Biochemist: Which surface does this nanobody cover on its target, methylated-DNA--protein-cysteine methyltransferase from Alteromonadaceae? Both chains are numbered sequentially, without an antibody numbering scheme.

Target: MIYTGFVNSVQGPVKVEATDEGVTAIAFLSSDEAEQYNALGDEAYAHTHSCTNAITDEGCRQLKAYFDGQLQKFDLPLTPKGTVFQNQVWQALQQVKYGETASYLDIAKAIGNPKAVRAVGMANGRNPIAIVVPCHRIIGSNKTLTGYAGGLPRKQYLLNLEGAQGVLWS

Starting nanobody: QVQLVESGGALVQPGGSLRLSCAASGFSISGAISRWYRQAPGKEREWVAGMSSTDGSTSYEDSVKGRFTISRDDARNTVYLQMNSLKPEDTAVYYCNVVSDLGYWGQGTQVTVSS

This is the structural model for those sequences.
């Protein structure tokens, strides 16, 4: 059974999905869902759309603390579904610390395949567990922002929230 | 002109106290996340203390908990860090960081703890 919880943020509401075994997805709501969220408000939307368990509750608590600037390290059971290669990339992403950045080449080297930079970028973009698996911390070798599933403004916001330095904003 | 300016860094003996200030100009710190970072020589900048934008709750790195206190004075548009029971390992450049829709950094103030 898939359980759901929601957390609002300055960049829009975020949905947490989990099974009894772990978190399977974290993502900003789609444009249509965010419109409904804004029309109803936090409490009414959560009442109508949530089906929670202990894992979604803890995920939402940690995400709220993260967006408040009060949490730098997540501690949640993660069960993302993906290929062996995708999971290698997502595991390597988790080694990039709060407030730090890495290049796609850094990740390719970390998984032992330095020629796979483009494939790393594709796997980074298909990360199902945003924020907690920190795909937003991966930037171009020239320190510029490149692609993010939630959009570049959200990527910039998350890096600013974490106090990341040396990123060229445009 | 938007600016954060830290002050109050000094040389102090172990066990001493300092109060750092971070004055904001060109924007309001009310409703923003306020934080202090530090960078010791040859090390990466590390988070020290933070204050929530929503309810003003505070959090601290384990090594400073109980010794350092972050606070904010909205009328003076200033963030503070009270540092007590200072140790040589607290020696660093201290940076103020304020986050709203944008992230702002000060230039830093040097704290040196030495006998």
């Amino acid at each position: 059974m898939i359980y759901t919880g929601f957390v609002n943020s300055v960049q829009g509401p975020v949905k947490v999905e989990a099974t009894d075994e772990g978190v399977t997805a974290i993502a900003f709501l789609s444009s249509d869902e965010a419109e409904q969220y804004n029309a109803l408000g936090d409490e009414a939307y959560a009442h109508t759309h949530s089906c929670t368990n202990a894992i979604t509750d803890e995920g939402c608590r940690q995400l709220k603390a993260y967006f408040d600037g009060q949490l730098q390290k997540f501690d949640l059971p993660l069960t993302p579904k993906g290929t062996v290669f995708q999971n290698q990339v997502w595991q390597a992403l988790q080694q990039v610390k709060y407030g730090e950045t890495a290049s796609y080449l850094d990740i390719a080297k970390a998984i032992g395949n330095p020629k796979a930079v483009r494939a790393v970028g594709m796997a980074n973009g298909r990360n199902p567990i945003a924020i907690v698996v920190p795909c937003h911390r991966i930037i171009g070798s020239n320190k510029t922002l490149t692609g993010y599933a939630g959009g570049l403004p959200r990527k910039q916001y998350l890096l600013n929230l974490e106090g990341a330095q040396g990123v060229l904003w445009s | 002109q938007v600016q954060l300016v830290e002050s109050g860094g000094a040389l102090v003996q172990p066990g001493g106290s300092l109060r750092l200030s971070c004055a904001a100009s060109g924007f309001s710190i009310s409703g923003a996340i306020s934080r202090w970072y530090r960078q010791a020589p040859g090390k990466e900048r590390e988070w020290v203390a933070g204050m929530s934008s929503t309810d003003g709750s505070t959090s601290y790195e384990d090594s400073v908990k109980g010794r350092f206190t972050i606070s904010r004075d909205d009328a003076r548009n200033t963030v503070y860090l009270q540092m007590n029971s200072l140790k040589p390992e607290d020696t660093a450049v201290y940076y103020c960081n304020v986050v709203s829709d944008l992230g702002y950094w000060g230039q830093g103030t040097q704290v040196t703890v030495s006998s």

Structural biologist: It covers a patch of helices and loops, including the target's Asp68 to Gln70, Tyr98, and Asn160 to Gln165. All structures and effects on binding here are computed, with no experimental measurements behind them.

Biochemist: What happens to the starting nanobody with S52Y and T58S in CDR2 and S100K in CDR3?

Structural biologist: It ranks worse, so the start remains the current lead. The binder's Ser52 originally rests against the target's Gln70, and a bulky tyrosine may not fit there. The variant has no reliable docking position, though, and no mutation can be singled out.

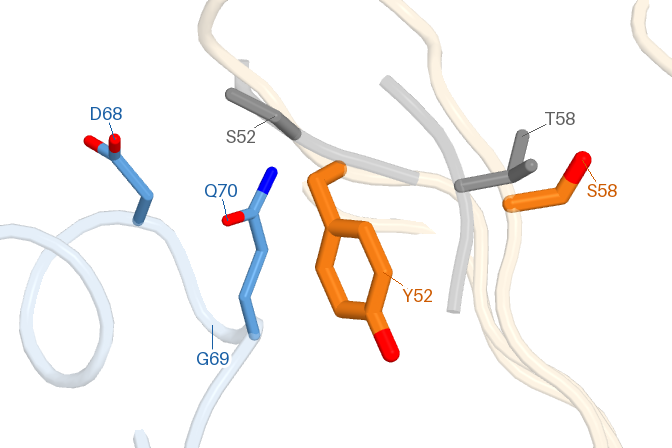
S52Y and T58S near target Asp68, Gly69 and Gln70, with old side chains gray, new ones orange and target residues blue. Here and below, any dashes link polar atoms that lie close in one sampled model; the description keeps to bonds found in a majority of the models.

Biochemist: And R35K in CDR1?

Structural biologist: That ranks better and becomes the current lead. Arginine hydrogen-bonds to the target's Tyr98 and the backbone of Asn160 and Leu161, while lysine here keeps only the Leu161 bond. The contacts don't explain the gain, although the smaller charged tip may fit more easily.

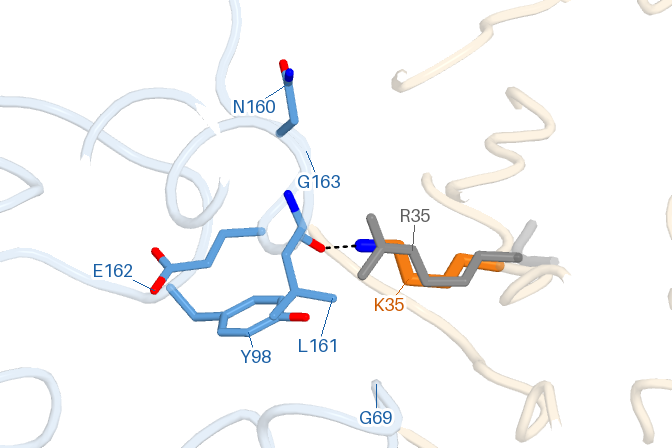
R35K with target Tyr98, Asn160 and Leu161.

Biochemist: What about G50A in CDR2?

Structural biologist: It is expected to help, and is carried forward. Glycine grazes the target's Gln70, and alanine also brushes Gly69. The added methyl may fill a small gap or steady the binder's backbone.

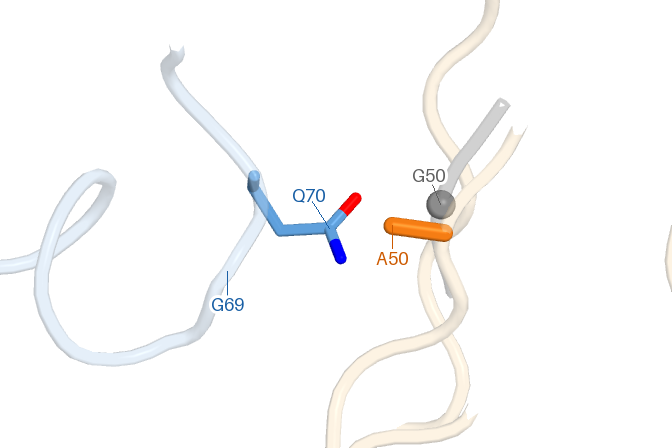
G50A beside target Gly69 and Gln70.

Biochemist: Suppose CDR3 takes V99W, S100F and L102S.

Structural biologist: The variant ranks lower. Tryptophan extends valine's contact with the target's Leu161 to Tyr157 and Asn160, and the binder's Trp47 meets Tyr98. But positions 100 and 102 lose their light contacts, Ser59 loses a backbone hydrogen bond to the target's Gln70, and Trp105 leaves Gln165. The large rings may shift the whole binder.

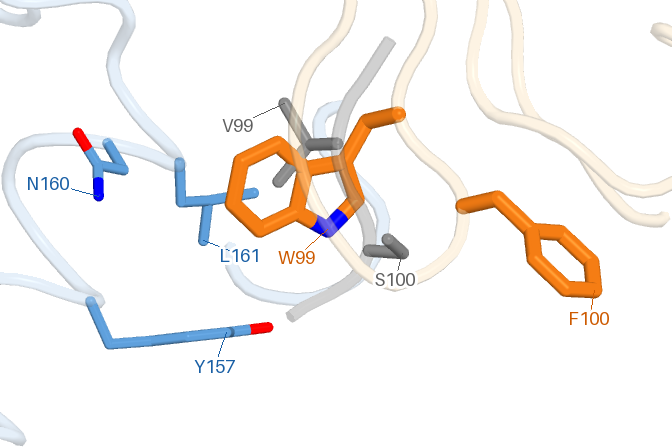
V99W and S100F near target Tyr157, Asn160 and Leu161.

Biochemist: How does S53E in CDR2 fare?

Structural biologist: It ranks worse. Serine lightly touches the target's Asp68, whereas glutamate finds no lasting partner. Repulsion between the acidic side chains is a plausible reason.

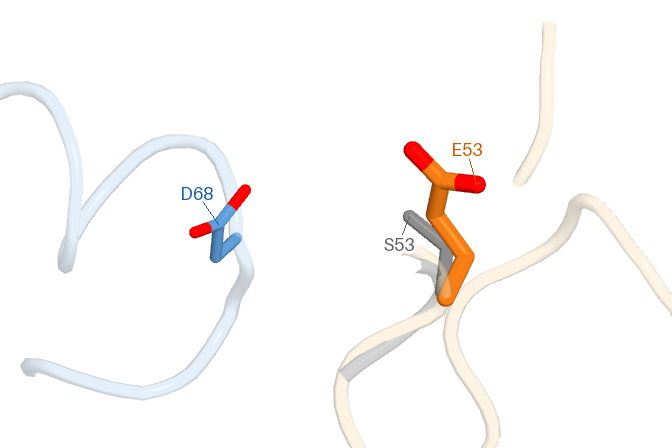
S53E near target Asp68.

Biochemist: What of S28T in CDR1, with S100R and D101N in CDR3?

Structural biologist: This ranks higher and becomes the current lead. Asp101 only skims the target's Tyr157, but Asn101 lies against Val10 and hydrogen-bonds to Gln11. Arg100 brushes Val10 as well as Tyr157, and position 28 stays off the interface. Elsewhere, the binder's Ser53 gains hydrogen bonds to Asp68, and its Glu44 no longer sits near the target's like-charged Glu100. The credit belongs to the set.

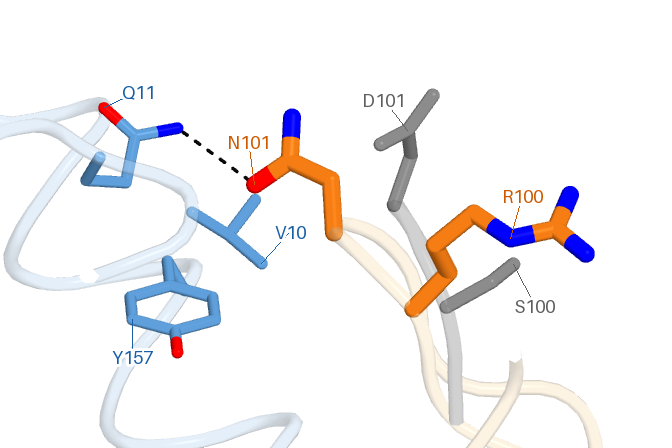
D101N and S100R with target Val10, Gln11 and Tyr157.

Biochemist: And A32K and S34N in CDR1, plus T54I in CDR2?

Structural biologist: Together they are expected to help, and all join the current lead. Threonine's glancing touch on the target's Asp68 becomes firm packing with isoleucine, presumably against the aspartate's carbon atoms, although the binder's Trp105 loses Gln165. Positions 32 and 34 make no lasting target contact before or after, but could contribute indirectly.

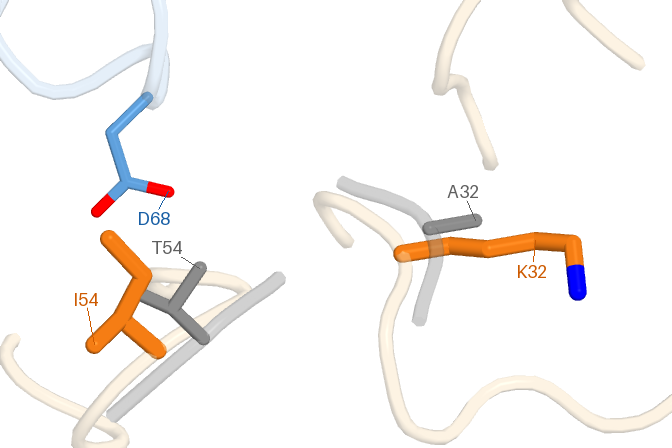
T54I and A32K, shown with target Asp68.

Biochemist: What do I33H in CDR1 and S53H and I54K in CDR2 do?

Structural biologist: They rank far worse. In the current lead all three positions engage the target's Asp68: the isoleucines nestle against it, Ile33 also covers Gly69, and Ser53 supplies hydrogen bonds. The variant cannot be placed with confidence, perhaps because these replacements fit that small site poorly.

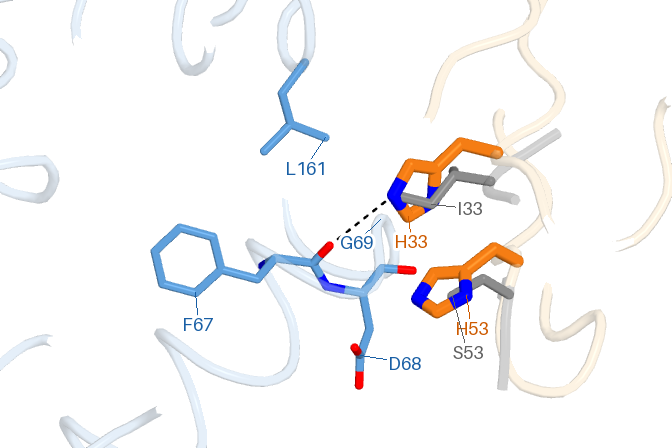
I33H and S53H near target Phe67, Asp68, Gly69 and Leu161.

Biochemist: How about I33F, K35L and I54S?

Structural biologist: That combination ranks far lower, with no dependable bound arrangement. In the current lead, Lys35 hydrogen-bonds to the target's Tyr98 as well as the Leu161 backbone, which a leucine side chain cannot do. Phenylalanine may also crowd Asp68 and Gly69, while serine offers less packing surface.

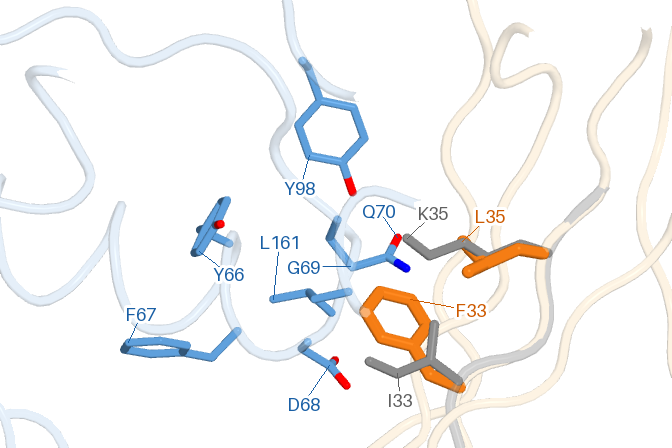
I33F and K35L, with the variant laid onto the earlier design's pose, near target Asp68, Gly69, Tyr98 and Leu161.

Biochemist: And L102N alone, in CDR3?

Structural biologist: It ranks about the same, so leucine stays. Either side chain just grazes the target's Asn160, suggesting that this peripheral position tolerates both greasy and polar groups.

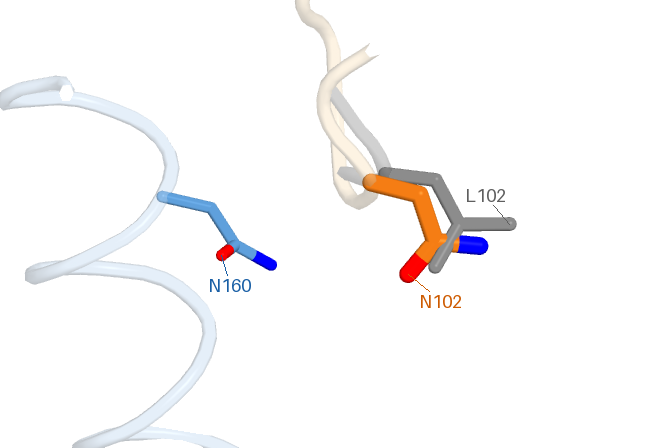
L102N beside target Asn160.

Biochemist: What comes of I33S, M51Y and I54N?

Structural biologist: The variant ranks far worse. Both isoleucines lining the target's Asp68 become polar, and a ring replaces Met51, which lightly touches Gln70. Lost hydrophobic packing is a reasonable guess, but the docking is too uncertain to show new contacts.

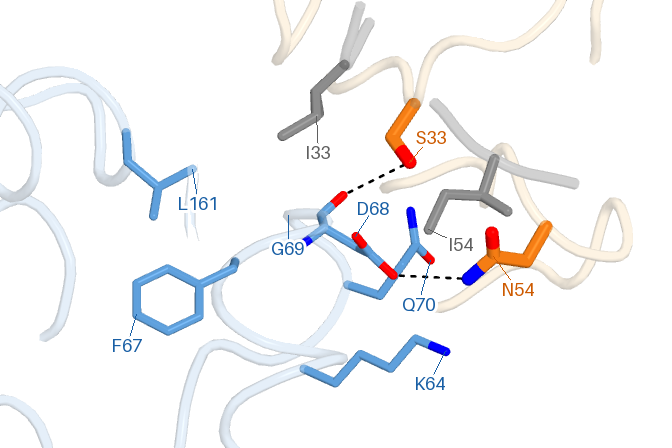
I33S and I54N near target Asp68, Gly69 and Gln70.

Biochemist: What about I33V by itself?

Structural biologist: It is expected to hurt. Valine still meets the target's Asp68 but gives up Gly69. It is just one carbon shorter, so isoleucine's reach appears to matter.

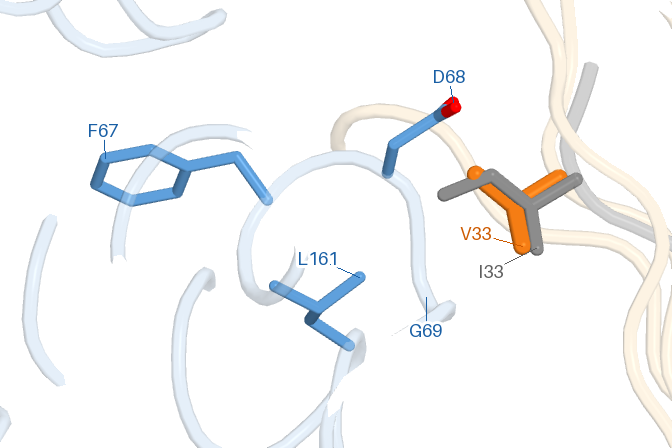
I33V with target Phe67, Asp68, Gly69 and Leu161.

Biochemist: And A50G, I54S and N101E?

Structural biologist: They rank lower. Glycine drops the light contact with the target's Gly69, and serine only skims Asp68. Glutamate preserves asparagine's packing with Val10 and hydrogen bond to Gln11. The lost CDR2 contacts seem the likelier cause, though the added charge could matter.

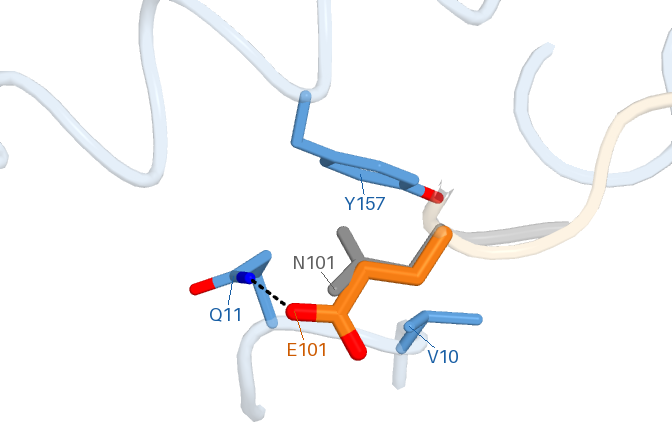
N101E with target Val10, Gln11 and Tyr157.

Biochemist: How do K35R, A50G and L102R compare?

Structural biologist: They rank far below the current lead. Arg35 matches lysine's bonds to the target's Tyr98 and Leu161, and Arg102 grazes Asn160 as leucine does. Gly50 loses Gly69, and the binder's Ser59 loses its packing and backbone hydrogen bond with Gln70. Undoing two mutations that each helped alone probably contributes.

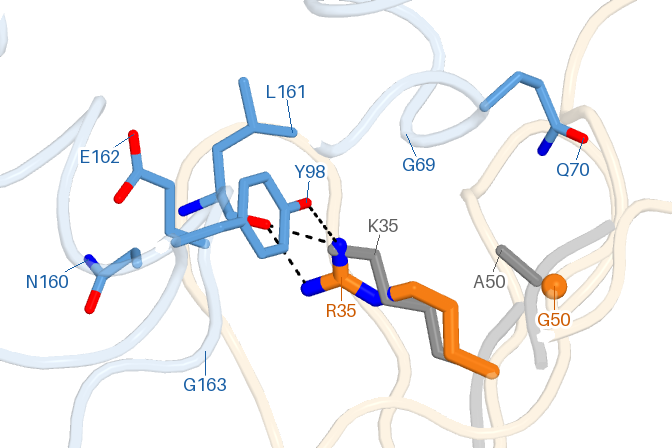
K35R and A50G near target Gly69, Gln70, Tyr98 and Leu161.

Biochemist: What about I33N, S59N and R100K, one in each CDR?

Structural biologist: These rank far worse, and no trustworthy complex emerges. Asparagine may spoil Ile33's hydrophobic fit against the target's Asp68 and Gly69, or Ser59's close hydrogen bonding with Gln70. Arg100 has only faint contacts to lose, but the effects cannot be separated.

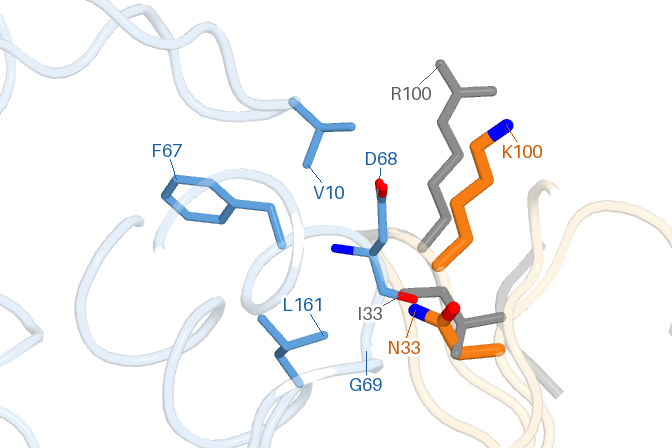
I33N and R100K with target Val10, Asp68 and Gly69.

Biochemist: And S52K, S57L and S59V, all in CDR2?

Structural biologist: The variant ranks far lower, and its position on the target is unresolved. All three serines border the target's Gln70: Ser57 brushes it, Ser59 hydrogen-bonds to it, and Ser52 rests against it while bonding to Asp68. Larger side chains without hydroxyls probably disrupt that close fit.

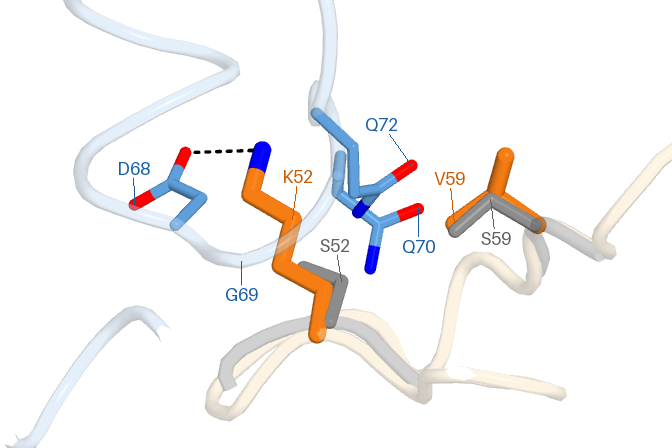
S52K and S59V near target Asp68, Gly69, Gln70 and Gln72.

Biochemist: Which design comes out on top, and what does this target want?

Structural biologist: The best carries S28T, A32K, S34N, R35K, G50A, T54I, S100R and D101N. It ranks far better than the start, with a confidently predicted interface.

Final nanobody: QVQLVESGGALVQPGGSLRLSCAASGFTISGKINKWYRQAPGKEREWVAAMSSIDGSTSYEDSVKGRFTISRDDARNTVYLQMNSLKPEDTAVYYCNVVRNLGYWGQGTQVTVSS

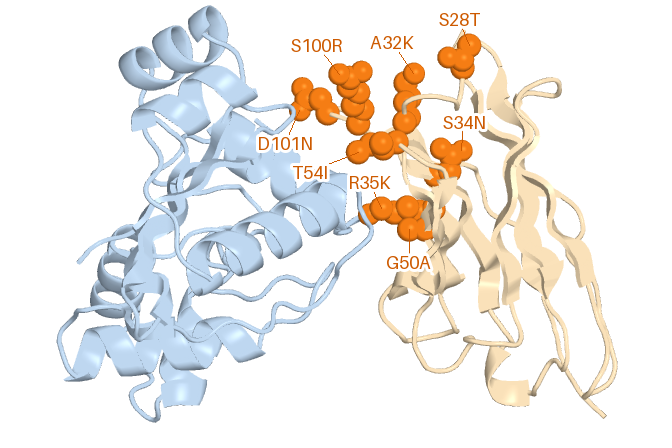
The whole final complex, with the target pale blue, the binder pale orange and side chains that differ from the start as orange spheres.

Structural biologist: The predictions favor a close fit around the target's Asp68 to Gln70, with isoleucines at binder positions 33 and 54, alanine at 50, and small hydrogen-bonding serines at 52, 53 and 59. They prefer lysine to arginine at 35, facing Tyr98 and the Leu161 backbone. In CDR3, Val99 rests against Asn160 and Leu161, and a polar side chain at 101 reaches Val10 and Gln11.

The framework contributes too, though these positions go untested. The binder's Tyr37 bonds to the backbone of Glu162 and Gly163, Arg45 bonds to Gln165, Trp47 lies against Gln72 and Tyr98, and Trp105 covers Gly163.

The predictions argue against shortening Ile33 or putting an acid at 53, beside Asp68. Less certainly, because those mutations come in groups, they disfavor polar replacements for either isoleucine, larger residues at the serines facing Gln70, and bulky rings at 99 and 100.